The target was a GYD domain-containing protein from Chloroflexota.

Target sequence: MPKYVTLFNFTSQGITEVKTSPGRMKAAKEGIEALGGTMTEFLVTMGRYDGVVSYELPDDETAAMFLLKTGALGFVSTETMRAFDVDEFEGITDKI

Starting minibinder sequence: SRREEAIEEIRRLFRRYVGEDEADSLLDKALEFFPDPEELIAAAEILAENEKLLKAFIKALKKQ

Folding the sequences together gives this model.
Amino acid sequence: MPKYVTLFNFTSQGITEVKTSPGRMKAAKEGIEALGGTMTEFLVTMGRYDGVVSYELPDDETAAMFLLKTGALGFVSTETMRAFDVDEFEGITDKI
Amino acid sequence: SRREEAIEEIRRLFRRYVGEDEADSLLDKALEFFPDPEELIAAAEILAENEKLLKAFIKALKKQ
């Protein structure tokens, strides 16, 4: 199943309502599961980004719908990358 | 209205990649996906700034 990494920052609205962010994190996990995926890690971070989420979804189109809906709620801005673990990447380099 | 402006923006964005009739069909699906006007407005802004997401969303709507 395709893996993704999303870096996020709270918007002005997200900062104003930061006390509700743990509930939104739980809702995000449930949303990913409802789409047939799995959230593998969710970390709140210090520095340039406010958090990082690692997850799996069935395909890029499902991920696009999830990301667009998440952003449209207006609490976070996101930057998303298709990801490969070490074993998956070894499978890629074995074909070179 | 702000909602009407967002609808026309999404229509213009879709027409970059599909014909006029298909853009109208995809727009109907996008409106079902975003029944909340505030979310639709935000989605239009996001799609305008992210071409990769726009293309992937078009593909997602075509699968429906």

All structures and outcomes here came from computational prediction, not measurement, and real binding may differ.

The first trial made the edit L53A in helix 4 of the binder, where Leu53 lay against the target's Ala64 and Leu68. The edited binder was predicted to bind less strongly, so the starting design remained the baseline. Ala53 made no lasting contact, and the binder's Ala43 also lost touch with target Leu68. Alanine was probably too short to fill this nonpolar space.

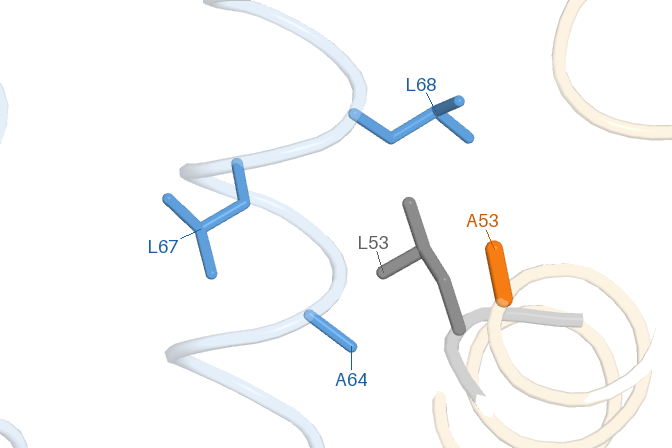
L53A near target Ala64, Leu67 and Leu68, with the old side chain in gray, the new one in orange and target residues in blue. Each close-up shows one of several predicted models, with close polar atoms joined by dashes; the text goes by what most predictions agree on, which may be fewer bonds.

F57R, also in helix 4, replaced a phenylalanine that rested on target Leu68. The calculations indicated that it strongly disfavored complex formation, and it was dropped. The variant could not be placed on the target with confidence, plausibly because a charged group had replaced a ring that covered a hydrophobic side chain.

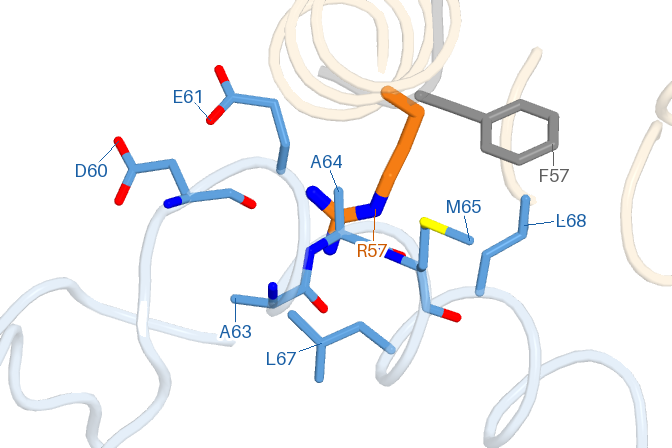
F57R, laid onto the earlier design's pose, among target residues including Ala64, Met65, Leu67 and Leu68.

A60R changed a helix 4 alanine that sat against the target's Glu61 and Met65. Applied to the baseline, it was predicted to disfavor binding heavily. Arg60 touched the same residues without forming a salt bridge, while the binder's Lys63 lost its salt bridge to target Asp59 and its packing on Glu61. The long side chain may have crowded a close fit.

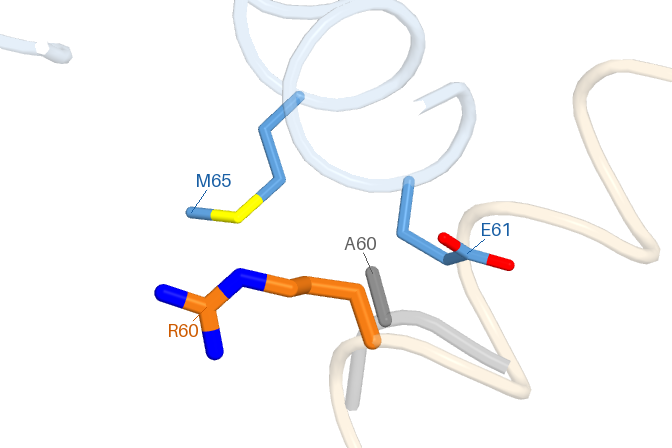
A60R beside target Glu61 and Met65.

P35M altered a binder loop in which Pro35 only grazed target Lys69. Modelled recognition of the target was far poorer than in the baseline. Met35 held no consistent contact, but so small a change hardly explained the result. Proline's rigidity may have shaped the loop, supporting the binder's neighboring Phe33 and Phe34, which both lay on Lys69.

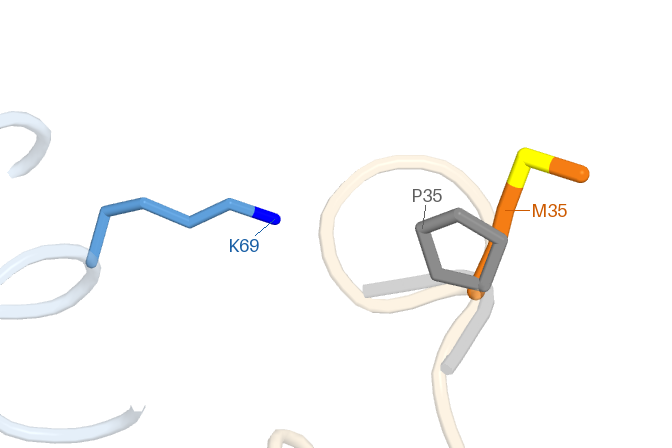
P35M near target Lys69.

K63R replaced a helix 4 lysine that formed salt bridges with the target's Asp59 and Glu61 and also packed against Glu61. In the predictions it appeared to boost binding, and it entered the baseline. Arg63 kept the Asp59 bridge and the Glu61 packing but gave up the Glu61 bridge, so the contacts alone did not explain the gain. Its broad guanidinium group may have paired better with the aspartate.

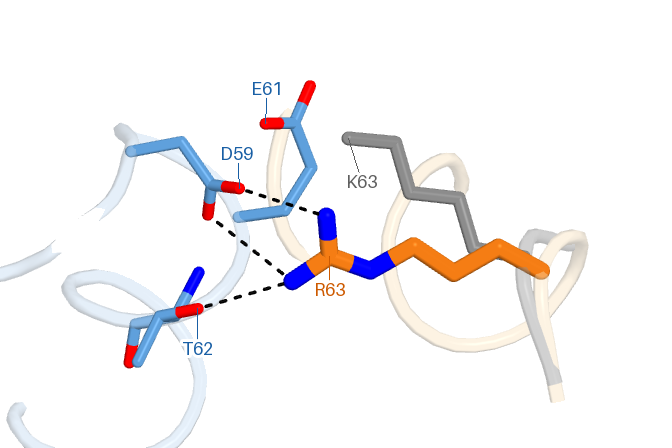
K63R beside target Asp59, Glu61 and Thr62.

A43Y was made in helix 3, where the binder's Ala43 touched target Leu68. With tyrosine in the sequence, predicted affinity was much lower, and the edit was discarded. No reliable binding arrangement emerged, suggesting that a space suited to a methyl group could not take an aromatic ring.

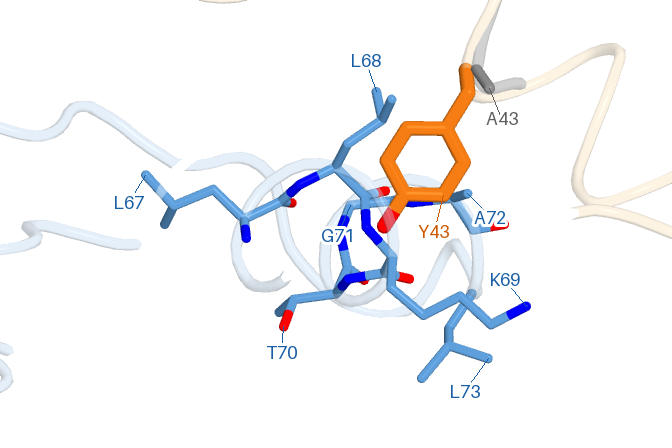
A43Y, laid onto the earlier design's pose, beside the target stretch from Leu67 to Leu73.

L31I changed a helix 2 leucine that had no regular contact with the target. The edited binder was expected to bind about as strongly as the baseline, which was retained. Ile31 likewise stayed off the target, consistent with a conservative swap outside the interface.

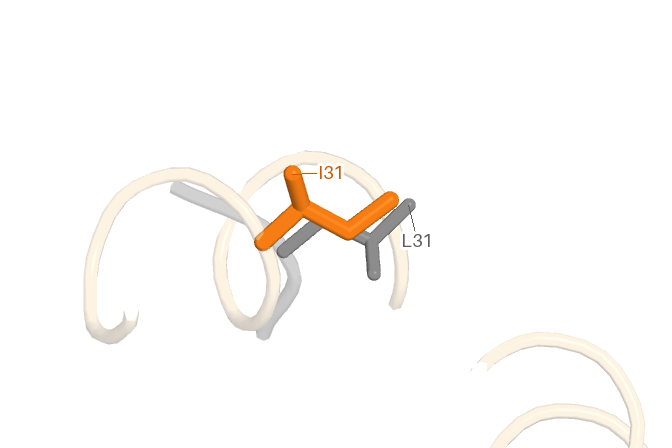
L31I, with no target residue near enough to be drawn.

A60H returned to the binder alanine lying against target Glu61 and Met65. The calculations indicated that histidine strongly disfavored complex formation. His60 still met both residues but gained no new partner. As with arginine, the added bulk was the likely cost.

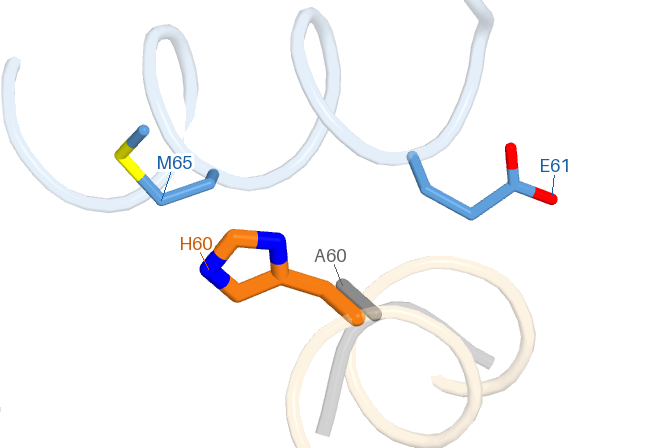
A60H beside target Glu61 and Met65.

A60V put a small, branched side chain at the same contact with target Glu61 and Met65. Applied to the baseline, it was computed to disfavor binding sharply, and Ala60 stayed. The model found no dependable placement for the variant. Charged, aromatic and aliphatic replacements had all fared badly, pointing to size as the shared problem, although valine's poor fit to helices may have added to it.

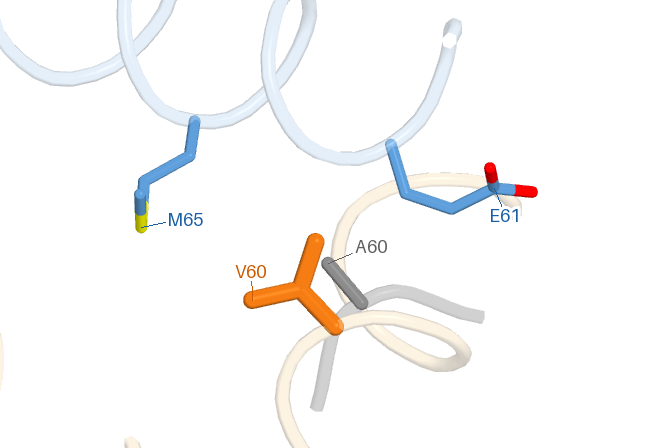
A60V beside target Glu61 and Met65.

L53D replaced the binder's Leu53, which in the current baseline packed against target Ala64. Predicted recognition was far poorer than in the baseline, and the position of the binder on the target became uncertain. Aspartate, like alanine, removed nonpolar bulk, and it probably paid a further price for bringing charge into a hydrophobic setting.

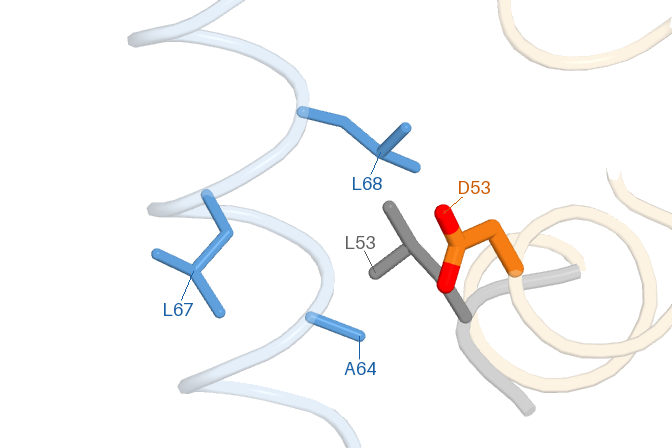
L53D near target Ala64, Leu67 and Leu68.

R63L replaced the binder arginine that bridged to target Asp59 and leaned on Glu61. In the predictions it appeared to compromise binding and was set aside. Leu63 preserved the Glu61 packing but could form no salt bridge, which suggested that the charge mattered.

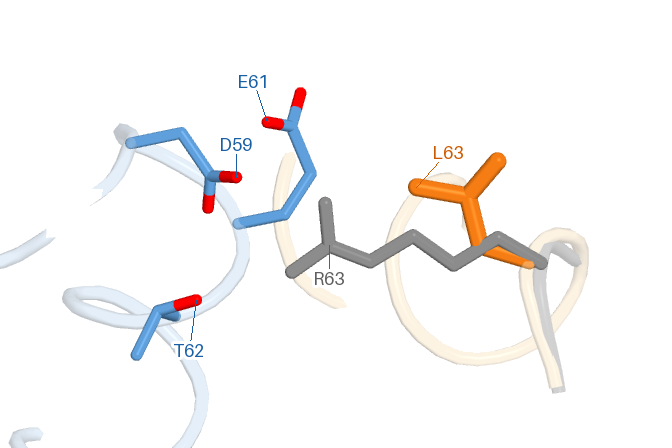
R63L beside target Asp59, Glu61 and Thr62.

R63Q exchanged the same arginine, the partner of target Asp59 and Glu61, for a neutral polar residue. With glutamine in place, computed affinity was lower, and Arg63 stayed. Gln63 lost the salt bridge and only brushed Glu61. Polarity alone was apparently no substitute for a positive charge facing these acidic residues.

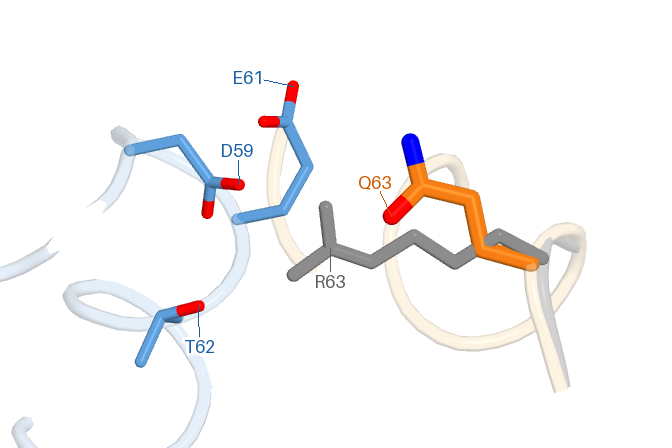
R63Q beside target Asp59, Glu61 and Thr62.

K59R changed a helix 4 lysine that packed against target Glu61 without forming a salt bridge. The edited binder was predicted to bind more strongly and became the baseline. Arg59 kept the packing and added a salt bridge to Glu61, probably thanks to its longer reach. The target's Asp59 and Glu61 were now each paired with a binder arginine.

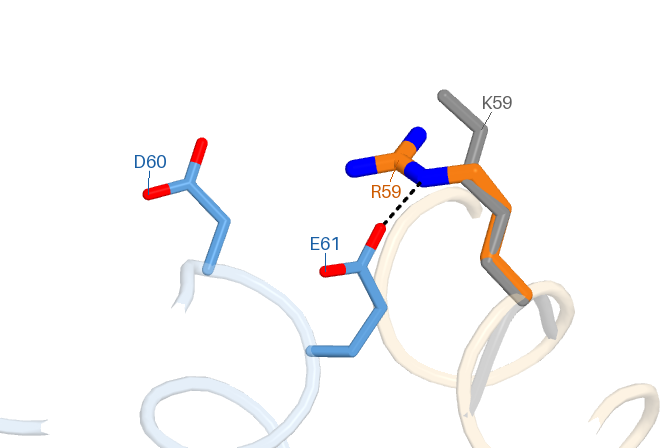
K59R beside target Asp60 and Glu61.

A42N was made in helix 3, where the binder's Ala42 rested on target Ala72. The calculations indicated that it favored complex formation, and it was carried forward. Asn42 kept that contact and hydrogen bonded to the backbone of Ala72, while the binder's Glu39 gained packing against target Leu73. Backbone carbonyls near the end of a helix often lack partners, so a short amide plausibly suited this spot.

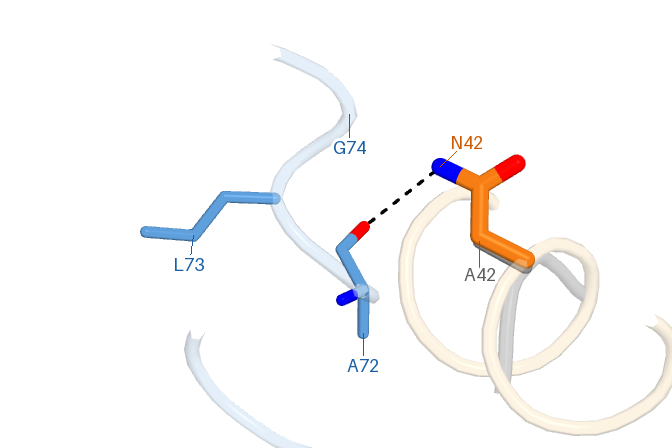
A42N beside target Ala72, Leu73 and Gly74.

N42F replaced that asparagine, which packed on target Ala72 and bonded to its backbone. Applied to the baseline, it was predicted to disfavor binding greatly, so Asn42 remained. Phe42 touched the target's Ala72 and Gly74 but could not make the hydrogen bond. The wider contact apparently did not repay that loss, and the ring may have been too bulky.

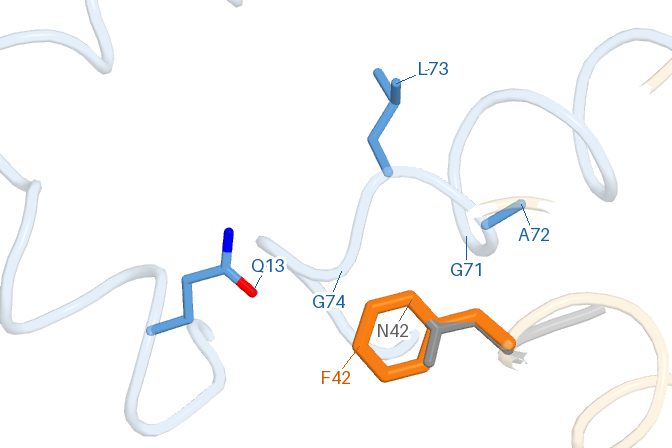
N42F among target Gln13, Gly71, Ala72, Leu73 and Gly74.

E38H changed a helix 3 glutamate in only faint contact with target Ala72. Modelled recognition was about equal to that of the baseline, and the edit was not adopted. His38 was just as marginal, so this position probably contributed little.

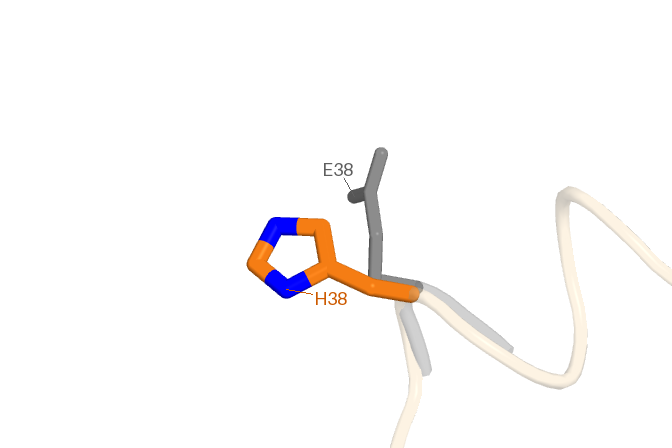
E38H, with no target residue near enough to be drawn.

E39Q neutralized a helix 3 glutamate that formed a salt bridge with target Lys69 and packed against Ala72 and Leu73. In the predictions it appeared roughly neutral, and the baseline kept Glu39. Gln39 lost the bridge but retained the packing, which suggested that this charge pair added little, perhaps because it was exposed to water.

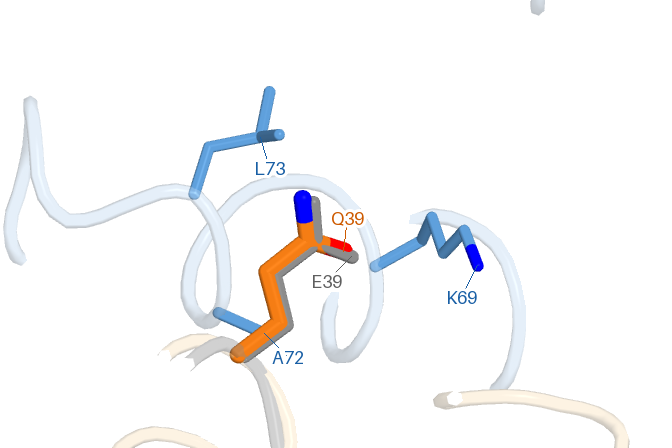
E39Q beside target Lys69, Ala72 and Leu73.

G19S replaced a binder loop glycine that had no sustained contact with the target. With serine in the sequence, expected affinity was essentially unchanged, and the baseline stood. Ser19 also stayed clear of the target, and the loop seemed to tolerate a small side chain.

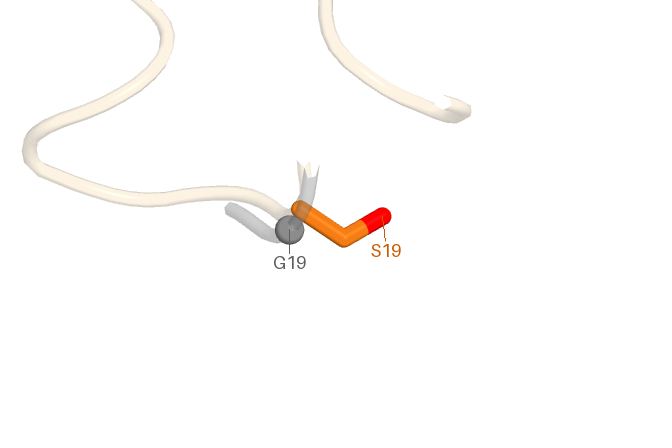
G19S, with no target residue near enough to be drawn.

The best design overall was the starting binder with A42N+K59R+K63R. It was predicted to bind far better than the start, and its interface was modelled with confidence.

Final sequence: SRREEAIEEIRRLFRRYVGEDEADSLLDKALEFFPDPEELINAAEILAENEKLLKAFIRALKRQ

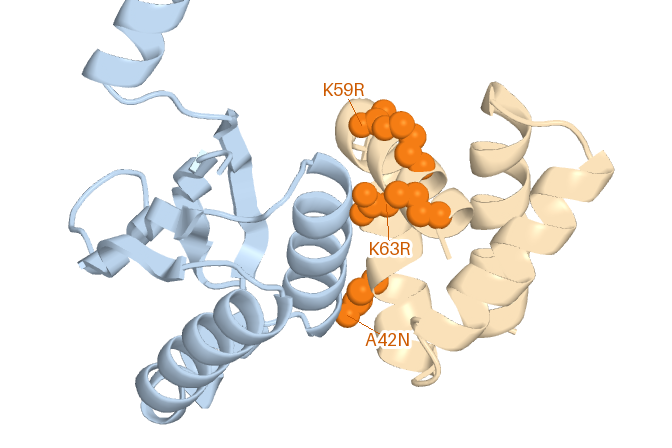
The final complex, with the target in pale blue, the binder in pale orange and the side chains changed by A42N+K59R+K63R as orange spheres.

The predictions favored a close nonpolar fit along the target helix bearing Ala64, Met65 and Leu68, with polar contacts at either end. Target Leu68 was the center, covered by the binder's Phe34, Ala43, Ile46, Leu47 and Phe57, while binder Phe33 lay on target Met65 and Lys69 and hydrogen bonded to Lys69 through the backbone. Of these, Phe33, Phe34, Ile46 and Leu47 were never varied. The model preferred large hydrophobic side chains at binder positions 53 and 57, alanine at 43 and 60, and proline at 35.

At the acidic end, the predictions favored arginine at binder positions 59 and 63, facing the target's Glu61 and Asp59 respectively. At the other end they favored asparagine at binder position 42, bonded to the backbone of target Ala72. Binder positions 19, 31, 38 and 39 tolerated the edits tried. The changes to avoid, on these predictions, were adding bulk at 43 or 60, introducing charge at 53 or 57, shortening Leu53, replacing Pro35, placing an aromatic ring at 42 and removing the positive charge at 63.